An acidic patch is a demanding surface to bind, because its carboxylates must give up water and find new partners. The site on the ribonuclease E inhibitor RraB from Caulobacteraceae posed this problem, with aspartates and glutamates spread over a loop and nearby strands, among arginines and nonpolar side chains. All structures and binding effects described here, however plausible, were computed rather than measured.

Target sequence: MSVFELNADVLAKLAASGADMISVRPVDFSVVFPDQEAAEAFAFLVRAKGFTTSIRRGDEDTASWDVTATLPLSPTCEAITIVELELEGMANPYGGQTDGWGFMRTMASSNQNT

Starting antibody Fv: VH: QVQLQESGPGLVKPSETLSLTCTVSGGLIGAFGVRWGWIRQPPGKGLEWIGSIRNRGRTYYNPSLKSRVTISVDTSKNQFSLKMNSMTAADTAVYYCARQDPGVIKTDPDYIVYIFVYWGQGTLVTVSS VL: QSALTQPPSVSGAPGQRVAISCTGSSANIGAGSYVHWYQQLPRTAPKLLIYGNSNRASGVPDRFSGSQSGTSASLVITGLQPEDEADYFCQSYDSSLKARVFGTGTKVTVL

Predicted structure:
Amino acid sequence: MSVFELNADVLAKLAASGADMISVRPVDFSVVFPDQEAAEAFAFLVRAKGFTTSIRRGDEDTASWDVTATLPLSPTCEAITIVELELEGMANPYGGQTDGWGFMRTMASSNQNT
Amino acid sequence: QVQLQESGPGLVKPSETLSLTCTVSGGLIGAFGVRWGWIRQPPGKGLEWIGSIRNRGRTYYNPSLKSRVTISVDTSKNQFSLKMNSMTAADTAVYYCARQDPGVIKTDPDYIVYIFVYWGQGTLVTVSS
Amino acid sequence: QSALTQPPSVSGAPGQRVAISCTGSSANIGAGSYVHWYQQLPRTAPKLLIYGNSNRASGVPDRFSGSQSGTSASLVITGLQPEDEADYFCQSYDSSLKARVFGTGTKVTVL
């Protein structure tokens, strides 16, 4: 199944659940790097393209640095897929790979966050 | 409500491969920011993390088991799976699947902890000749 | 040798305070790895109680509290109730083993 087909499936399920699929909204893209320097270099590059970024380290793997790159866009399958492929291409020279996307991660994600 | 359910054979012969599946309901396997893990517990003993998988297939394995473990995702079936080769009697255990959710620590906001919040009921796997 | 060691059992009467230690090392708790605590009732899956050393999970009573100091962590149950009789496990990350590790487990008995 292609990346486009995977994204189409996710977007169809989000639309069926009542999510607004028309408005321009912040979309979060996750890109994972093996070290802090690579993550920071990537974040610098994508900020120049209009993304806002945050960099976080996970709690168990010192080789896992997560960049969340956020861009306001209308979440069509084509737009999401184009951005993911562009981020993948920009990440590859630094050993990074994309790790999915989502809308604003809110209080609905975990019981331990309340 | 997110629910997880393990399925697979309860009996495996020595040297053969264990194959377990975790079916996710009430949520999407592709949910942003979470991880999916396998943990086992030998009867009457403690818990051992086997490995985890995150969106787009990046895996993290317990190094003590890594040579014989594979974790994978099937997004079309909303499932993730465990394969463990070369089973021995020491591998007899209850096997749990779990979802790991991100937790933010107020005093350390640039650091995310991934915590086993949702667990399946567990499935006993016996390795016997 | 287990990376995180707990006493095998502790006991207390209803209403009393019990404490469960989780003794780690410089490779895990002492390296700044956070400690999480799980309760396991008989024949059930573990349930999250405390994450990030001291944060209670949703729905967990405030009589459960966690702390960390040096290379060790502690779970304290005050006002002990009969339903608290269970096994309790700490969990952290160990940088030498490069693995998530669970403690040896503690059975809490309510007398």

Binder residues are marked HC (heavy chain) or LC (light chain), and numbering runs sequentially along each chain. In the starting model, HC R35 and LC R100 formed salt bridges with the target's acidic loop, while HC R54 paired with target D66 and D99. CDR-H3 hydrogen-bonded to the target backbone at R57 and D59, and HC F32 lay against the strands.

The first design swapped I to N at HC position 112, in CDR-H3, and its predicted affinity came out about even with the running best, then the starting Fv. Asparagine kept the contact with target R56 and the backbone hydrogen bonds to R57 and D59. Such bonds need no particular side chain, which may explain the tolerance. Isoleucine stayed.

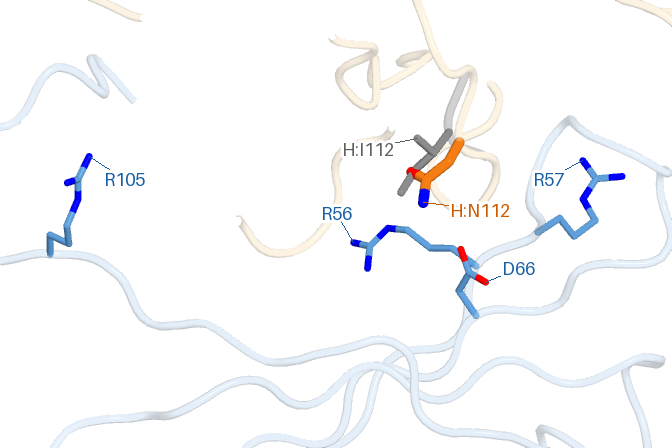
I to N at HC position 112, with the old side chain gray, the new one orange, and target R56, R57, D66 and R105 blue. Dashes in these pictures mark polar contacts in a single prediction; the text follows the consensus of the predictions, so the two can differ.

The binder bearing P to D at HC position 109, also in CDR-H3, was predicted to underperform the running best. Proline had only grazed target R56, and aspartate found no lasting partner. So small a change in contacts explained little, though proline's ring may have helped hold the loop in shape. The swap was dropped.

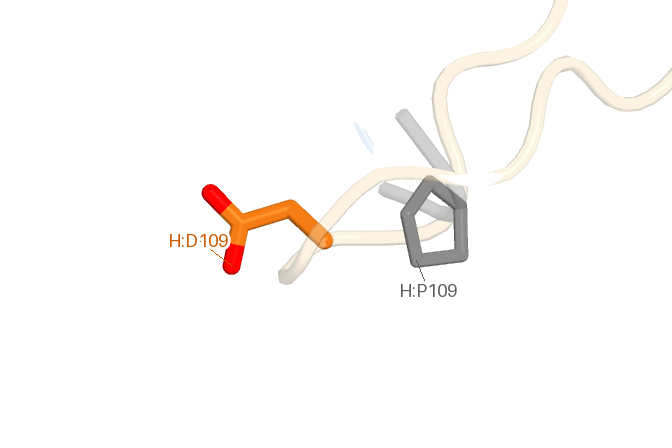
P to D at HC position 109, with the old binder laid onto the new pose and no target residue near enough to draw.

After R to Y at LC position 100, in CDR-L3, modelled binding was weaker. Arginine had formed salt bridges with target D59 and E60. Tyrosine touched and hydrogen-bonded to both, and the pose shifted, adding contacts elsewhere. These apparently could not replace a positive charge beside neighbouring carboxylates, and arginine was retained.

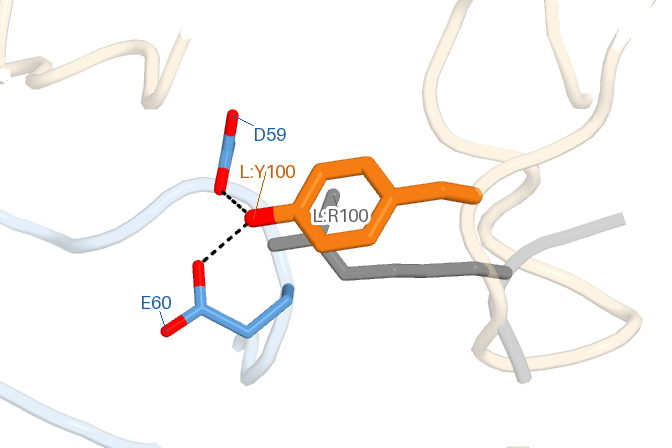
R to Y at LC position 100, with target D59 and E60.

With Y to W at HC position 111, in CDR-H3, the computed interaction was undermined. Both rings lay against target R57, G58 and D59, so the contacts did not account for the loss. The larger indole may have fitted this stretch less comfortably. The running best was unchanged.

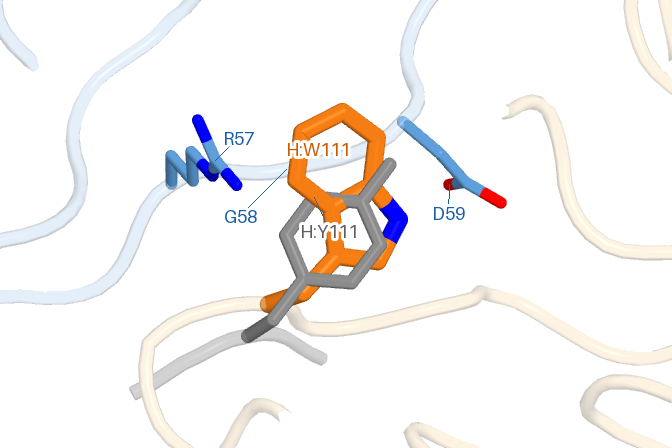
Y to W at HC position 111, beside target R57, G58 and D59.

The variant with L to I at HC position 28, in CDR-H1, was little different from the running best in predicted binding. Leucine had rested against target K13, and isoleucine reached L14 as well. The pose shifted and CDR-H3 met target M107, but the added contacts brought no clear benefit, so leucine remained.

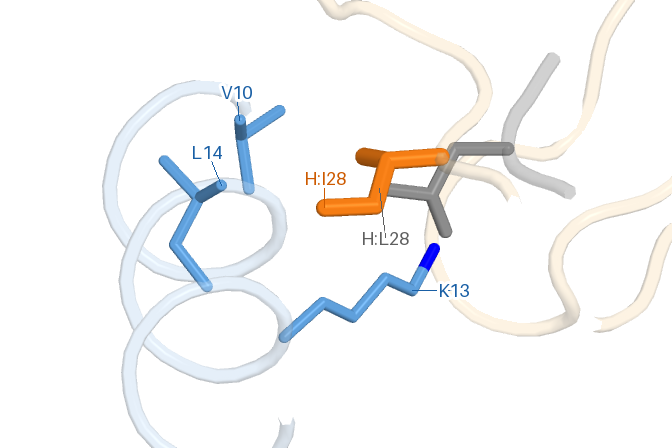
L to I at HC position 28, near target V10, K13 and L14.

For D to K at HC position 101, in CDR-H3, the expected affinity came out roughly level with the running best. Aspartate had touched S110 near the target's C-terminus, whereas lysine made no persistent contact. Tolerance of a charge reversal suggested that this contact contributed little. The swap was not carried forward.

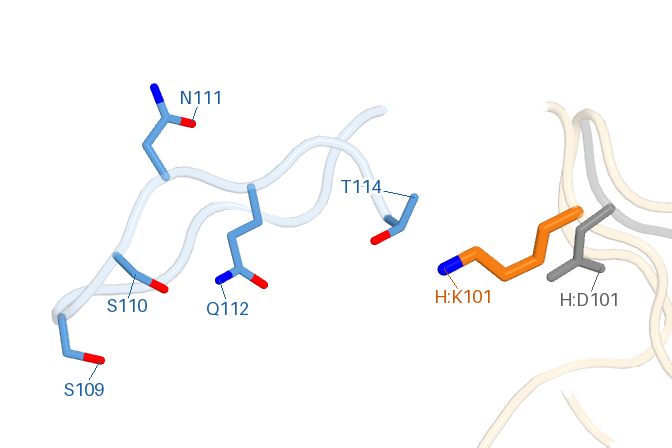
D to K at HC position 101, with target S109, S110, N111, Q112 and T114.

The design bearing Y to F at HC position 60, in CDR-H2, performed like the running best in the predictions. Phenylalanine preserved the contact with target D61 and added E60, while the HC P109 backbone gained a hydrogen bond to target R56. The hydroxyl seemed dispensable, but removing it offered no advantage, and tyrosine stayed.

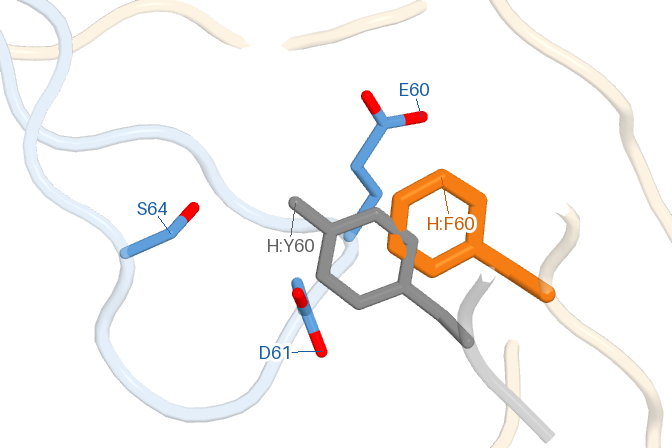
Y to F at HC position 60, alongside target E60, D61 and S64.

Predicted binding after Y to L at HC position 111 was stronger. Leucine held the contacts with target R57 and D59 but gave up G58. The pose shifted, bringing HC F32, HC D101 and HC V104 against target M104, M107 and R56, respectively. Together with the tryptophan result, this suggested that a smaller, nonaromatic side chain let CDR-H3 settle more favourably. This design became the running best.

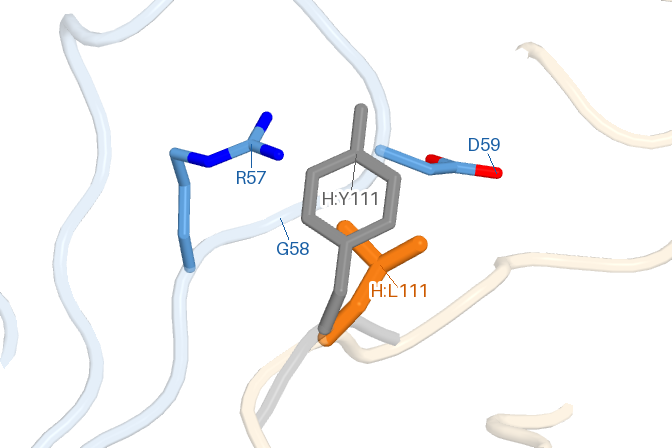
Y to L at HC position 111, with target R57, G58 and D59.

Due to G to A at HC position 30, in CDR-H1, the modelled interaction was reinforced. Glycine had made no stable contact, and the new methyl just brushed target V10. Elsewhere, HC R56 recovered a starting hydrogen bond to target N7, and LC Y51 lost one to the backbone of target S109. Alanine may have steadied the loop or covered a little nonpolar surface. It was carried forward with HC L111.

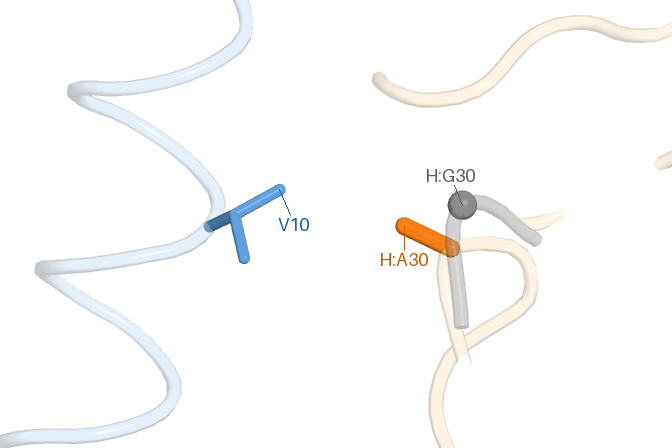
G to A at HC position 30, next to target V10.

The variant with Y to S at HC position 114, in CDR-H3, was predicted to bind much as the running best did. Serine kept the backbone hydrogen bond to target D59 but lost tyrosine's bond to D66, and HC N55 gained contact with target D99. The main chain appeared to matter more than the ring here. The swap was set aside.

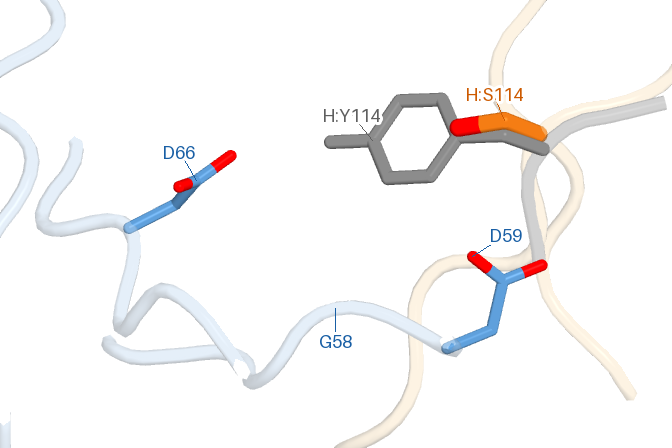
Y to S at HC position 114, with target G58, D59 and D66.

Set against the running best, the computed affinity for A to Y at HC position 30 came out about even. Tyrosine lay more fully against target V10 than alanine had, while HC R58 lost contact with target V32. The earlier gain may therefore have come from replacing glycine, with further bulk adding little. Alanine was kept.

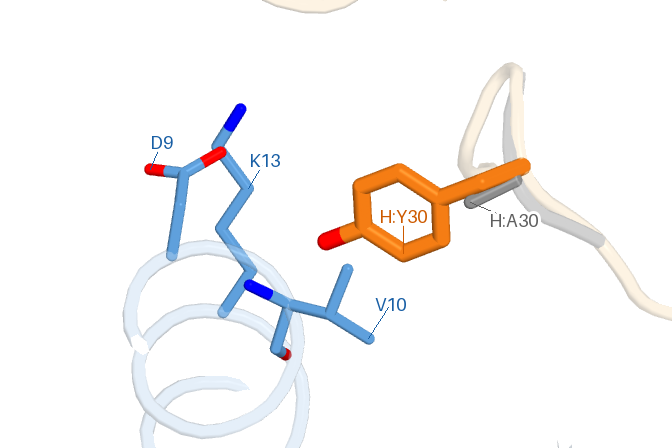
A to Y at HC position 30, near target D9, V10 and K13.

The binder bearing S to R at LC position 95, in CDR-L3, was expected to perform like the running best. Serine had lightly touched target D61, and arginine engaged nothing consistently. A positive charge merely placed near the acidic loop, without a salt bridge, seemed to be worth little. Serine stayed.

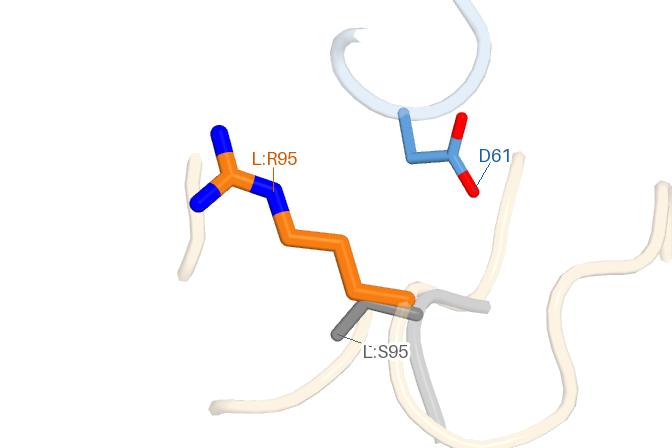
S to R at LC position 95, with target D61.

After R to I at HC position 58, in CDR-H2, computed binding was stronger. Arginine had hydrogen-bonded to target Q97 in the starting model, but in the running best it only leaned on V32. Isoleucine fitted against both V32 and Q97, while HC F32 lost contact with target M104. A branched hydrocarbon probably suited this uncharged patch of strand better than a charge with no acidic partner. The design became the running best.

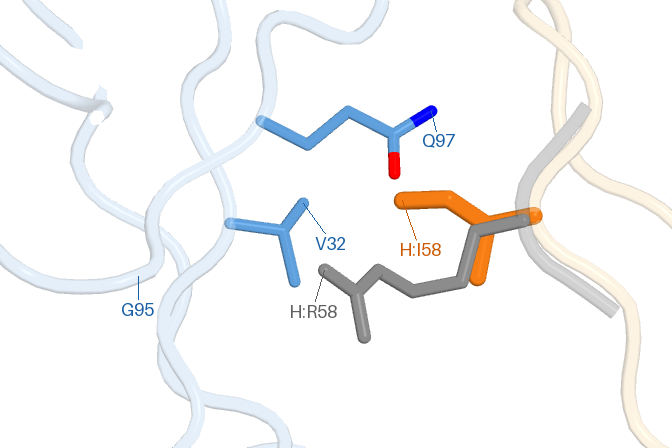
R to I at HC position 58, beside target V32, G95 and Q97.

With D to R at HC position 110, in CDR-H3, the predicted interaction was essentially undisturbed. Backbone pairing with target R57 persisted, and arginine added a salt bridge to target E40 and a hydrogen bond to the I55 backbone. The cost of desolvating and ordering a long side chain may have offset these gains. Aspartate was retained.

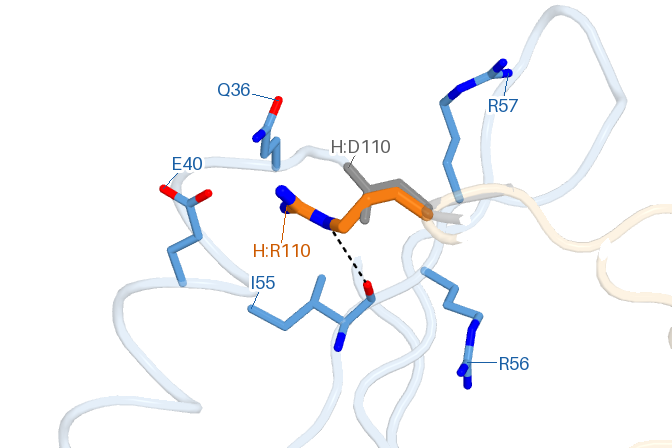
D to R at HC position 110, with target Q36, E40, I55, R56 and R57.

The variant with P to E at HC position 102, in CDR-H3, was scarcely different from the running best in modelled binding. Proline had lacked a regular partner. Glutamate formed salt bridges with target R56 and R105, touched M107 and paired its backbone with that of A108. However, it also sat near target D66, and HC P109 lost its backbone hydrogen bond to target R56. Repulsion and that loss may have cancelled the benefit, and the swap was not adopted.

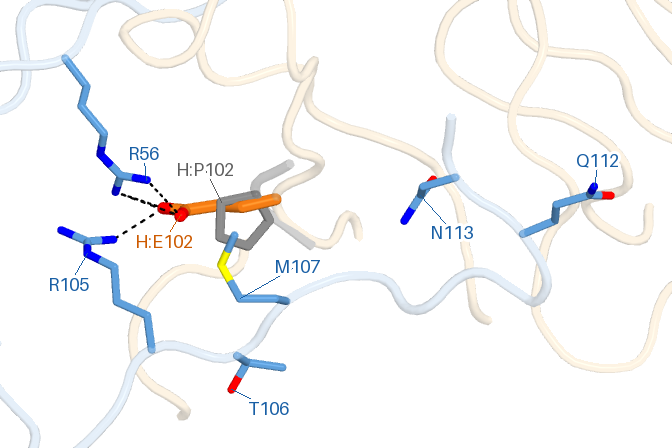
P to E at HC position 102, with target R56, R105, T106, M107, Q112 and N113.

The best design overall combined three HC swaps: G to A at position 30, R to I at position 58 and Y to L at position 111. It was predicted to bind far better than the starting Fv, and its interface was modelled with confidence.

Final sequence: VH: QVQLQESGPGLVKPSETLSLTCTVSGGLIAAFGVRWGWIRQPPGKGLEWIGSIRNRGITYYNPSLKSRVTISVDTSKNQFSLKMNSMTAADTAVYYCARQDPGVIKTDPDLIVYIFVYWGQGTLVTVSS VL: QSALTQPPSVSGAPGQRVAISCTGSSANIGAGSYVHWYQQLPRTAPKLLIYGNSNRASGVPDRFSGSQSGTSASLVITGLQPEDEADYFCQSYDSSLKARVFGTGTKVTVL

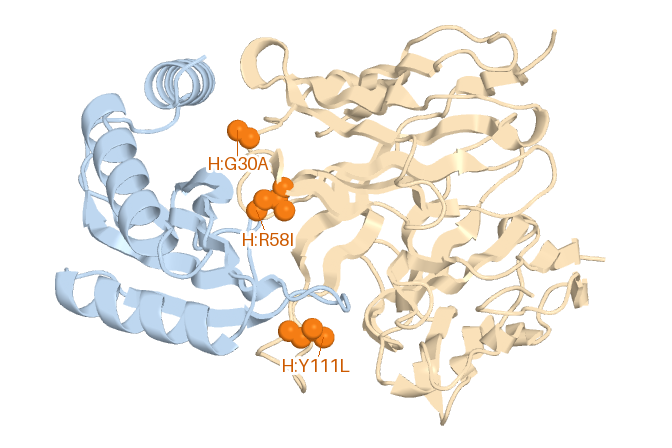
The whole final complex, with the target pale blue, the binder pale orange and side chains that differ from the start as orange spheres.

The predictions favoured a binder that met the target's carboxylates with directly paired arginines: LC R100 with D59 and E60, HC R35 with E60, HC R54 with D66 and D99, and HC R56 with E84. Of these, only LC R100 was tested by a swap. CDR-H3 supplied main-chain hydrogen bonds from HC positions 110, 112 and 114 to target R57 and D59, and each position tolerated a very different side chain. The aromatic HC F32, never varied, covered the target strands at D28 to S30 and G100 to G102, while leucine or isoleucine at HC position 28 met the helix at K13 and L14.

Around that core, the predictions favoured modest nonpolar side chains: leucine at HC position 111 against target R57 and D59, isoleucine at HC position 58 against target V32 and Q97, and alanine over glycine at HC position 30, where tyrosine did about as well. They disfavoured tryptophan at HC position 111, aspartate in place of HC P109, and trading the charge of LC R100 for tyrosine. Extra salt bridges or a longer list of contacts did not by themselves raise predicted affinity.